The surface this binder covered lay mostly on loops of the glycan binding protein Y3-like domain-containing protein from Pleosporineae. It offered small hydrophobic patches and exposed backbone, bordered by charged side chains. The binder was a helical miniprotein of 68 residues.

Target: MRVYSLISIAHAVSMVQAGCYVASTGLYGQSMKGADAAADDFCDDGLAGYFTEGQTKYRCFQLPNNKVEFWVGWTGSGGLSLKIDDCKKRLKDEINECSFGGESAVADWYFRVDPNWGEC

Starting binder: QPEVTWEEYREVLSSPETSKRNRRAPYRHFGADEETIRRVEADPEEGERIARRAFERAMRARRRAARQ

Co-folded model of the target and the binder:
Amino acid sequence: MRVYSLISIAHAVSMVQAGCYVASTGLYGQSMKGADAAADDFCDDGLAGYFTEGQTKYRCFQLPNNKVEFWVGWTGSGGLSLKIDDCKKRLKDEINECSFGGESAVADWYFRVDPNWGEC
Amino acid sequence: QPEVTWEEYREVLSSPETSKRNRRAPYRHFGADEETIRRVEADPEEGERIARRAFERAMRARRRAARQ
């Protein structure tokens, strides 16, 4: 992973586009529908909703030999709530757009979904 | 343990359902600009060599992180 100086690119941070990881140690495989359903369930169960300033929430979905990890973060000022439907849309977009996992930032919201070998 | 192999990786990237952004991730790993990406996309042998190098580097990094 390359490390960028936040000082030299601060004005570009809010314009970060969705990025697919080059590779992952596990695939969503036939469980891509399972990962979509997990995103729905997690967003319904607290992964969405209220965030304090700088808070990141994490969930892990267990597959037989792989895991799918989910992150949602609020990097903006003050507390803010993420709508459940937005949570579901953004996480499913990562799953379906990036076969080896990915991350994105949208209006100071951070999203990451990452499939790897191993257990939660 | 069945970590993703190069053959599986290549098969996923060649699938019609795989996004353009995902197909280009290996090239962007090495800092390729738009002109370079278009050239590599027109040359399947070069594209595959670059993708394999990126895959191997990424997998080594992932395995290292997983052991932490």

All structures and outcomes here were computed, and none was measured by experiment.

At the centre of the site, the target's loop from Tyr21 to Leu27 ran beside its Phe100. The target's Cys20 and Glu97 lay to one side, with Arg112, Asp114 and Trp117 along another edge. Every replacement was made in the binder, and each trial was compared with the reference, meaning the best design up to that point.

## Trial 1: E3S and M59F

The binder's Glu3 only grazed the target's Thr25, while Met59, in the fourth helix, rested against Ala23 and Thr25. With serine and phenylalanine in their places, predicted affinity was much lower.

Ser3 still brushed Thr25, but Phe59 found no lasting contact, and the binder's Val4 lost its backbone hydrogen bond to Thr25. A rigid ring may have followed this loop less well than flexible methionine.

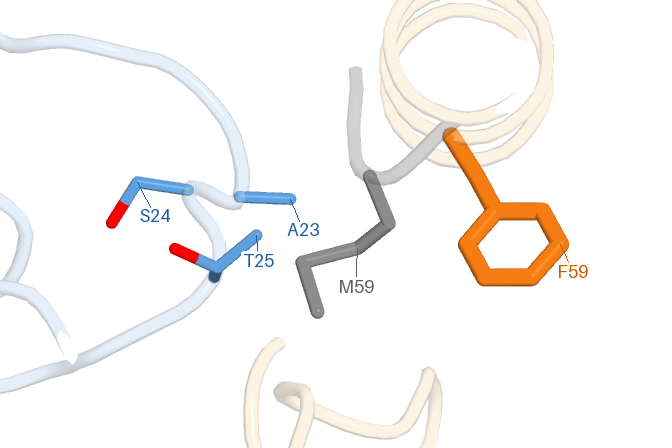
M59F beside the target's Ala23, Ser24 and Thr25, with the old side chain gray, the new one orange and target residues blue. Here and below, any dashes link polar atoms that lie close in one sampled model; a bond that most other predictions lack is treated as absent in the text.

## Trial 2: V12Q and F30M

Val12, in the binder's first helix, lay against the target's Leu27 and Phe100, and Phe30 had no regular contact with the target. The pair brought a large predicted loss.

The variant could not be placed reliably on the target, so its contacts were unknown. A polar amide was plausibly a poor partner for two hydrophobic side chains.

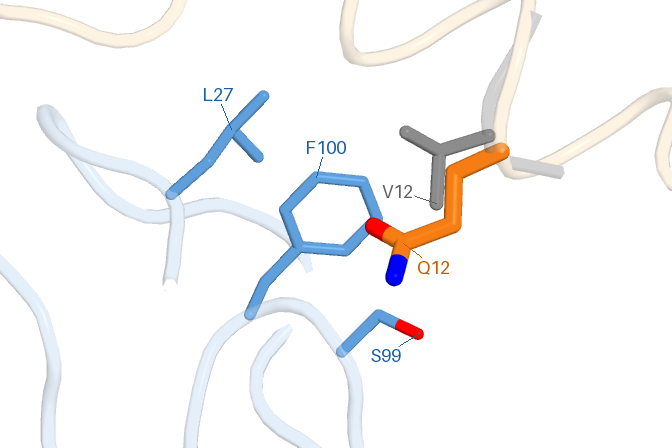
V12Q overlaid on the reference pose, near the target's Leu27, Ser99 and Phe100.

## Trial 3: V4T and M59N

The binder's Val4 made a backbone hydrogen bond with the target's Thr25 and nestled against Thr25, Gly26 and Leu27. Met59 covered Ala23 and Thr25. Making both polar was predicted to destabilize the complex greatly.

Thr4 shifted to Ala23 and Phe100 and bonded to the backbone of Ser24, while Asn59 hardly reached the target. The binder's Arg21 gained a salt bridge to Glu94, but Tyr9 lost its hydrogen bond to the target's Val22, and hydrophobic contacts in the first helix thinned. The new polar bonds apparently could not compensate.

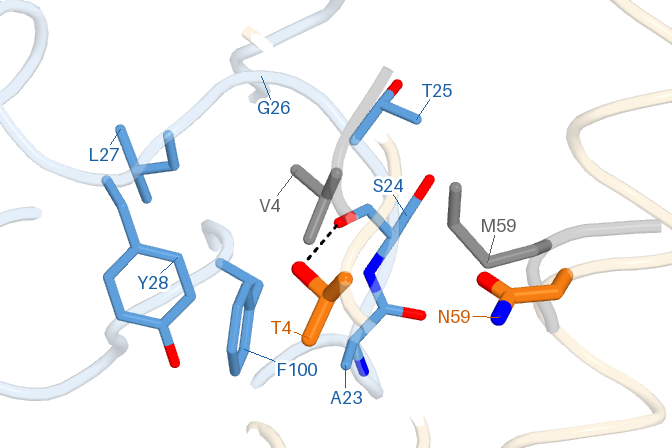
V4T and M59N with the target's Ala23 through Tyr28 and Phe100.

## Trial 4: S19T and N22S

The binder's Ser19 hydrogen-bonded to the side chain and backbone of the target's Glu97. Asn22, in the second helix, touched Cys20 and bonded to the backbone of Ser99. Predicted binding was sharply reduced.

No dependable arrangement emerged. Serine may have been too short to reach Ser99, or threonine's extra methyl may have crowded Glu97.

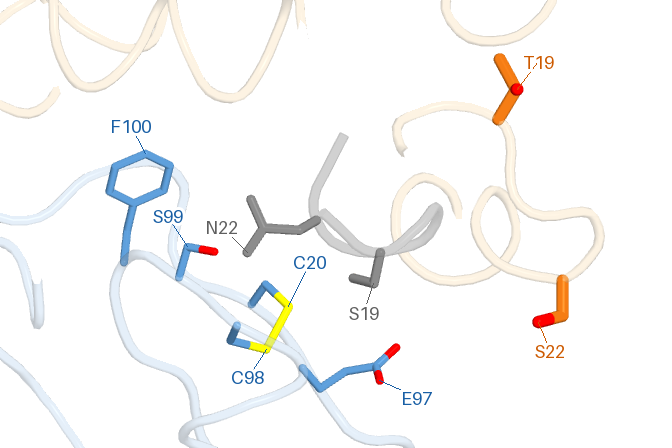
S19T and N22S overlaid on the reference pose, with the target's Cys20 and Glu97 through Phe100.

## Trial 5: Q1S and E3H

At the binder's amino terminus, Gln1 made no consistent contact and Glu3 just skimmed the target's Thr25. Predicted affinity was higher, and this variant became the reference.

Ser1 stayed free, whereas His3 settled against Thr25 and Trp117. The binder's Arg21 let go of the target's Ala18. An imidazole ring offers a flat face to tryptophan, making histidine the likelier contributor, although the two replacements were not tested apart.

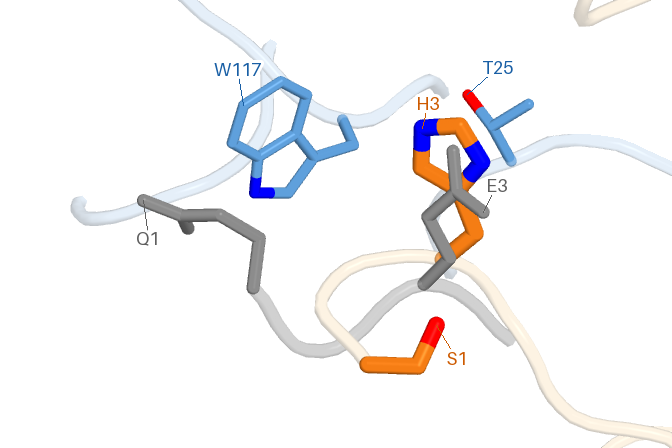
Q1S and E3H near the target's Thr25 and Trp117.

## Trial 6: Y9E and A25W

The binder's Tyr9 lay over the target's Val22, Ala23 and Phe100 and hydrogen-bonded to the backbone of Val22. The binder's Ala25 sat against Cys20. Together the replacements gave a steep predicted loss.

The complex had no trustworthy geometry. Glutamate put a charge where a ring had covered nonpolar surface, and tryptophan may have overfilled alanine's space.

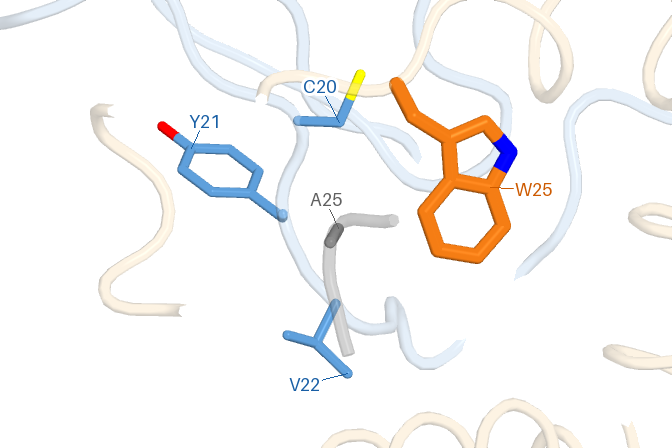
A25W overlaid on the reference pose, beside the target's Cys20, Tyr21 and Val22.

## Trial 7: Y9F and A58Y

The binder's Tyr9 and Ala58 both touched the target's Val22, with tyrosine also bonding to its backbone. Predicted affinity was far lower.

The binder's position became uncertain. Phenylalanine kept the ring but lacked the hydroxyl, which suggested a role for that hydrogen bond. Crowding by Tyr58 was an equally possible explanation.

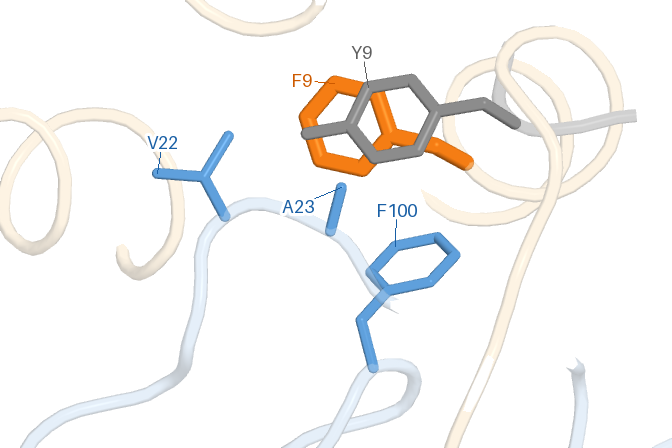
Y9F overlaid on the reference pose, with the target's Val22, Ala23 and Phe100.

## Trial 8: S19Y and P26G

In the reference, the binder's Ser19 touched the target's Glu97 and bonded to its backbone, while Pro26 only brushed the target's Val22. These replacements were predicted to destabilize the complex severely.

No clear placement was found. Tyrosine would hold its hydroxyl much farther out than serine did, and glycine may have loosened the second helix.

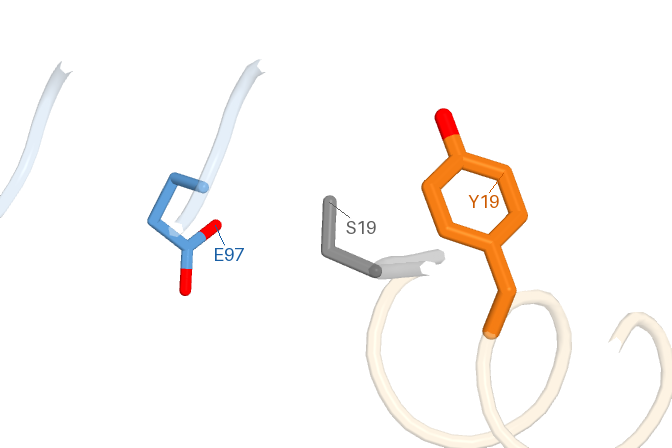
S19Y overlaid on the reference pose, next to the target's Glu97.

## Trial 9: S19W and M59L

The binder's Ser19 met the target's Glu97, and Met59 leaned on Ala23 and Thr25. A heavy predicted loss followed.

The model left the new contacts unresolved. Tryptophan probably could not reproduce serine's short hydrogen bond. Leucine preserved hydrophobicity, but its own effect could not be separated from tryptophan's.

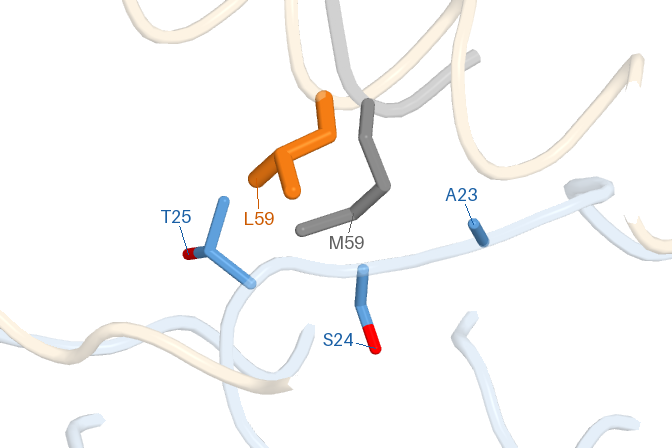
M59L overlaid on the reference pose, by the target's Ala23, Ser24 and Thr25.

## Trial 10: Y9L and R21Q

The binder's Tyr9 spanned the target's Val22, Ala23 and Phe100, and the binder's Arg21 lay along Cys20. Predicted binding was greatly reduced.

No convincing complex was obtained. Like glutamate and phenylalanine before it, leucine lacked tyrosine's combination of ring and hydroxyl, a plausible common cause. Glutamine also removed a positive charge near the target's acidic Glu97.

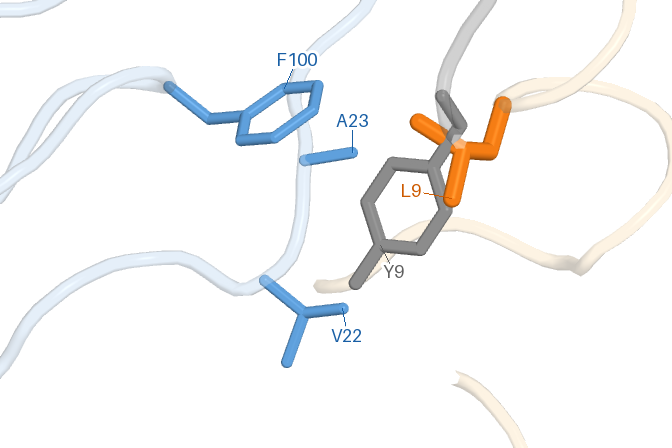
Y9L with the target's Val22, Ala23 and Phe100.

## Trial 11: V12A and R21H

The binder's Val12 bridged the target's Leu27 and Phe100, while Arg21 contacted Cys20. For this pair, predicted affinity was much lower.

The docking was unreliable. Alanine may have left a gap in the hydrophobic patch, and histidine, being shorter and mostly neutral, was an imperfect substitute for arginine.

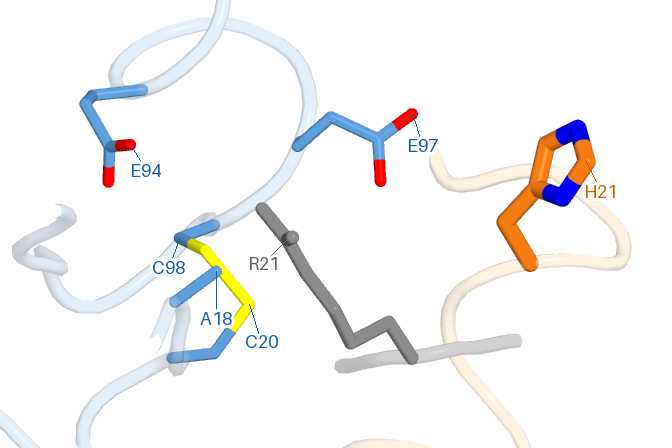
R21H overlaid on the reference pose, among the target's Ala18, Cys20, Glu94, Glu97 and Cys98.

## Trial 12: V12L and R62H

The binder's Val12 touched the target's Leu27 and Phe100. Arg62, in the fourth helix, bonded to the backbone of Ala23, lay against Ser24 and Thr25, and formed a salt bridge with Asp114, despite the nearby positive charge of Arg112. The outcome was a large predicted loss.

The binder had no well-defined position. Histidine probably could not reach both Ala23 and Asp114, and leucine may have been too large for valine's space.

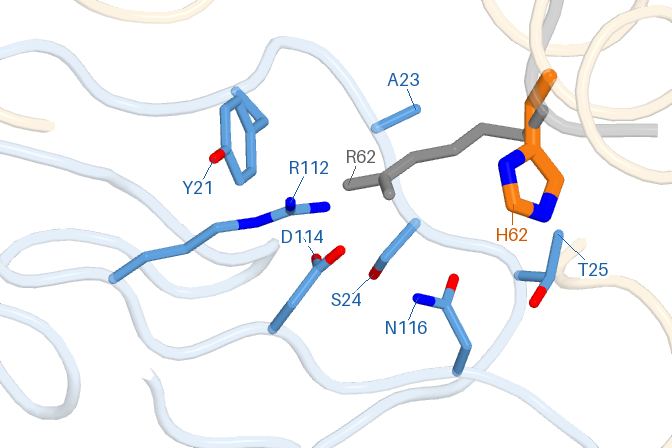
R62H overlaid on the reference pose, near the target's Ala23, Ser24, Thr25, Arg112 and Asp114.

## Trial 13: N22H and A25Y

In the reference, the binder's Asn22 touched the target's Cys20 and Cys98 and hydrogen-bonded to Ser99. The binder's Ala25 also met Cys20. Introducing two rings was predicted to destabilize the complex strongly.

Their contacts could not be established. Both would have had to fit around the same cysteine, so crowding seemed likely.

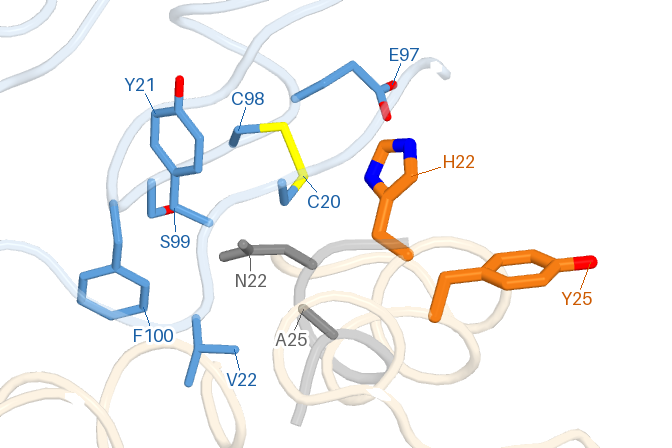
N22H and A25Y overlaid on the reference pose, with the target's Cys20 through Val22 and Glu97 through Phe100.

## Trial 14: R21L and N22I

The binder's Arg21 and Asn22 both contacted the target's Cys20, and Asn22 also reached Cys98 and Ser99. With hydrophobic residues at both positions, predicted binding was drastically reduced.

No settled pose resulted. Isoleucine's side chain could not hydrogen-bond to Ser99, which suggested that this region needed polar partners as well as packing.

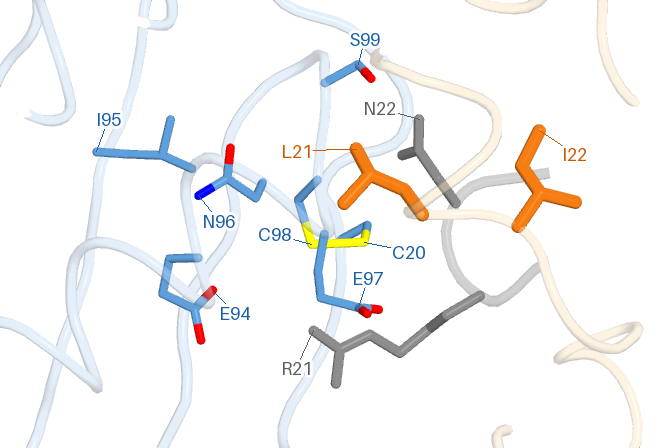
R21L and N22I overlaid on the reference pose, with the target's Cys20 and Glu94 through Ser99.

## Trial 15: A58K and M59Q

The binder's Ala58 and Met59 together covered the target's Val22, Ala23 and Thr25. Replacing them left predicted affinity far lower.

The fit was too uncertain to inspect. Long polar side chains probably suited this close, largely nonpolar contact poorly.

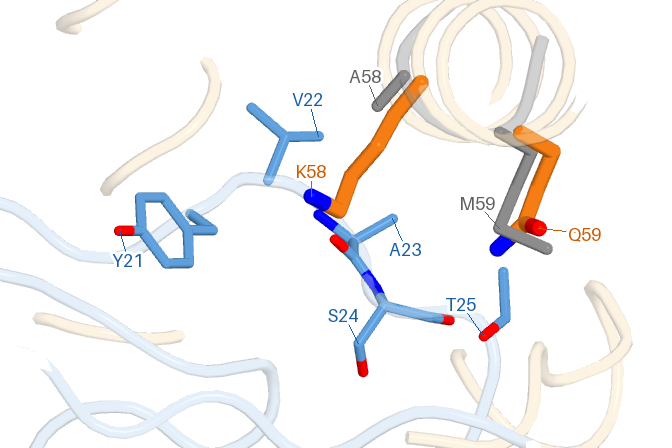
A58K and M59Q overlaid on the reference pose, along the target's Tyr21 through Thr25.

## Trial 16: R21Y and R62W

The binder's Arg21 rested on the target's Cys20, while Arg62 linked the backbone of Ala23 to Asp114. Exchanging both for aromatic residues produced a major predicted loss.

The binding geometry was left undetermined. Tryptophan could not form the salt bridge, and removing two positive charges may have weakened attraction to the site's acidic edges.

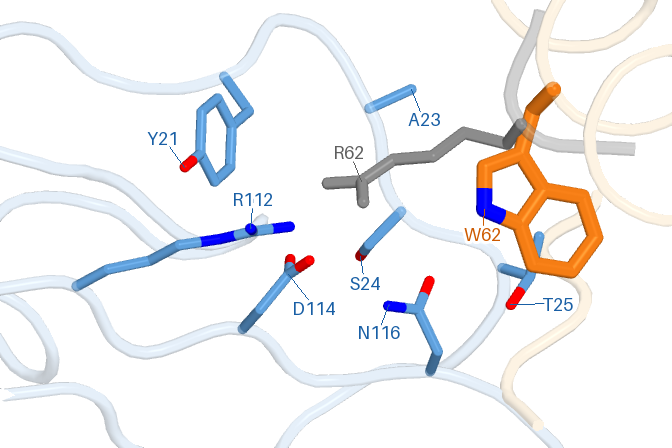
R62W overlaid on the reference pose, near the target's Ala23, Ser24, Thr25, Arg112 and Asp114.

## Trial 17: V4I and N22Q

The binder's Val4 lay along the target's Thr25, Gly26 and Leu27, and Asn22 touched Cys20 and Cys98 while bonding to Ser99. Each replacement added one carbon. Predicted binding was improved, and the variant became the reference.

Ile4 kept the backbone bond to Thr25 and the packing on Gly26 and Leu27, trading its packing on Thr25 for Phe100. Gln22 touched Cys20, Cys98, Ser99 and Phe100, and hydrogen-bonded to the backbone of the target's Tyr21, Ser99 and Phe100. Extra reach with the same chemistry probably helped, though neither replacement could be credited alone.

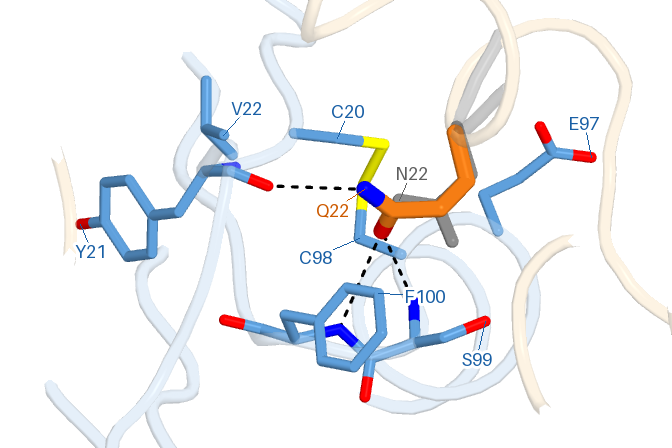
N22Q with the target's Cys20 through Val22 and Glu97 through Phe100.

## Trial 18: R21I and R62M

The binder's Arg21 touched the target's Cys20, and Arg62 engaged Ala23, Ser24, Thr25 and Asp114. The replacements were predicted to destabilize the complex greatly.

No credible placement remained. Methionine retained much of arginine's length without its charge or hydrogen bond donors, hinting that length alone was insufficient, though Ile21 may have contributed.

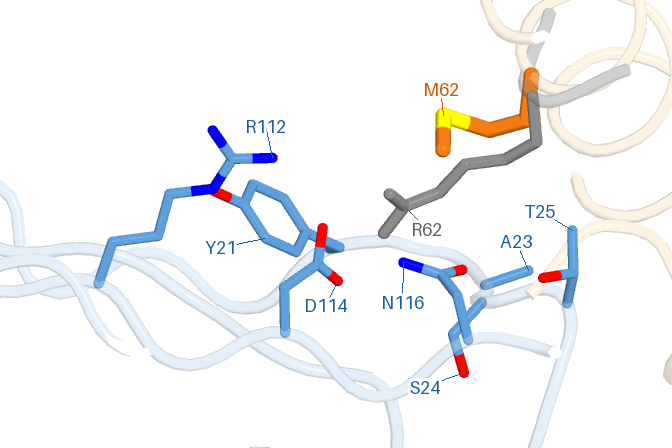
R62M overlaid on the reference pose, near the target's Ala23, Ser24, Thr25, Arg112 and Asp114.

## Trial 19: P2A and R62L

The binder's Pro2 lay against the target's Trp117, and Arg62 held its bonds to Ala23 and Asp114. Predicted affinity was again much lower.

The new contacts could not be defined. Alanine offered tryptophan less surface than proline had, and leucine, like the other substitutes at position 62, probably forfeited the salt bridge.

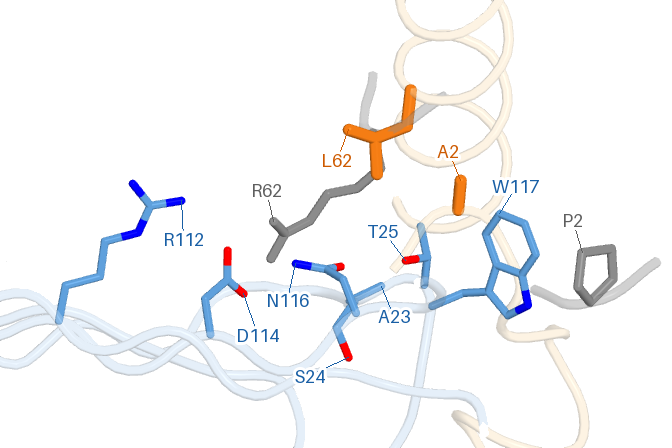
P2A and R62L overlaid on the reference pose, with the target's Ala23 through Thr25, Arg112, Asp114, Asn116 and Trp117.

## What the target wanted

The best design came from trial 17 and carried Q1S, E3H, V4I and N22Q. Its interface was modelled with confidence, and its predicted affinity was far higher than the starting binder's.

Final binder: SPHITWEEYREVLSSPETSKRQRRAPYRHFGADEETIRRVEADPEEGERIARRAFERAMRARRRAARQ

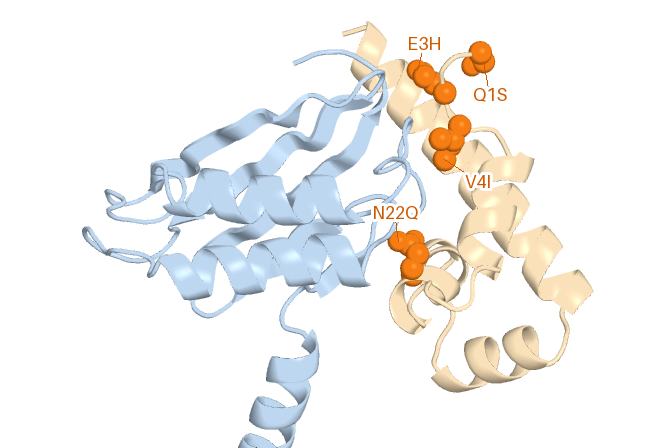
The final complex, with the target pale blue, the binder pale orange and side chains that differ from the start as orange spheres.

Because replacements came in pairs, preferences at single positions remained inferences. The predictions favored compact hydrophobic residues, the binder's Ile4 and Val12, over the target's Leu27 and Phe100, with Pro2 and His3 against Trp117. They favored small alanines at binder positions 25 and 58, and flexible Met59 beside the target's Ala23 and Thr25.

Around that packing, they favored side chains able to reach the target's exposed backbone: the binder's Tyr9 to Val22, Ser19 to Glu97, Gln22 to Tyr21, Ser99 and Phe100, and Arg62 to Ala23, with its salt bridge to Asp114. Arginine was also preferred at binder position 21, although its packing on Cys20 did not explain why.

The predictions argued against bulky residues at binder positions 19, 25 and 58, polar ones at 4, 12 and 59, and any replacement that stripped away these hydrogen bonds or the salt bridge.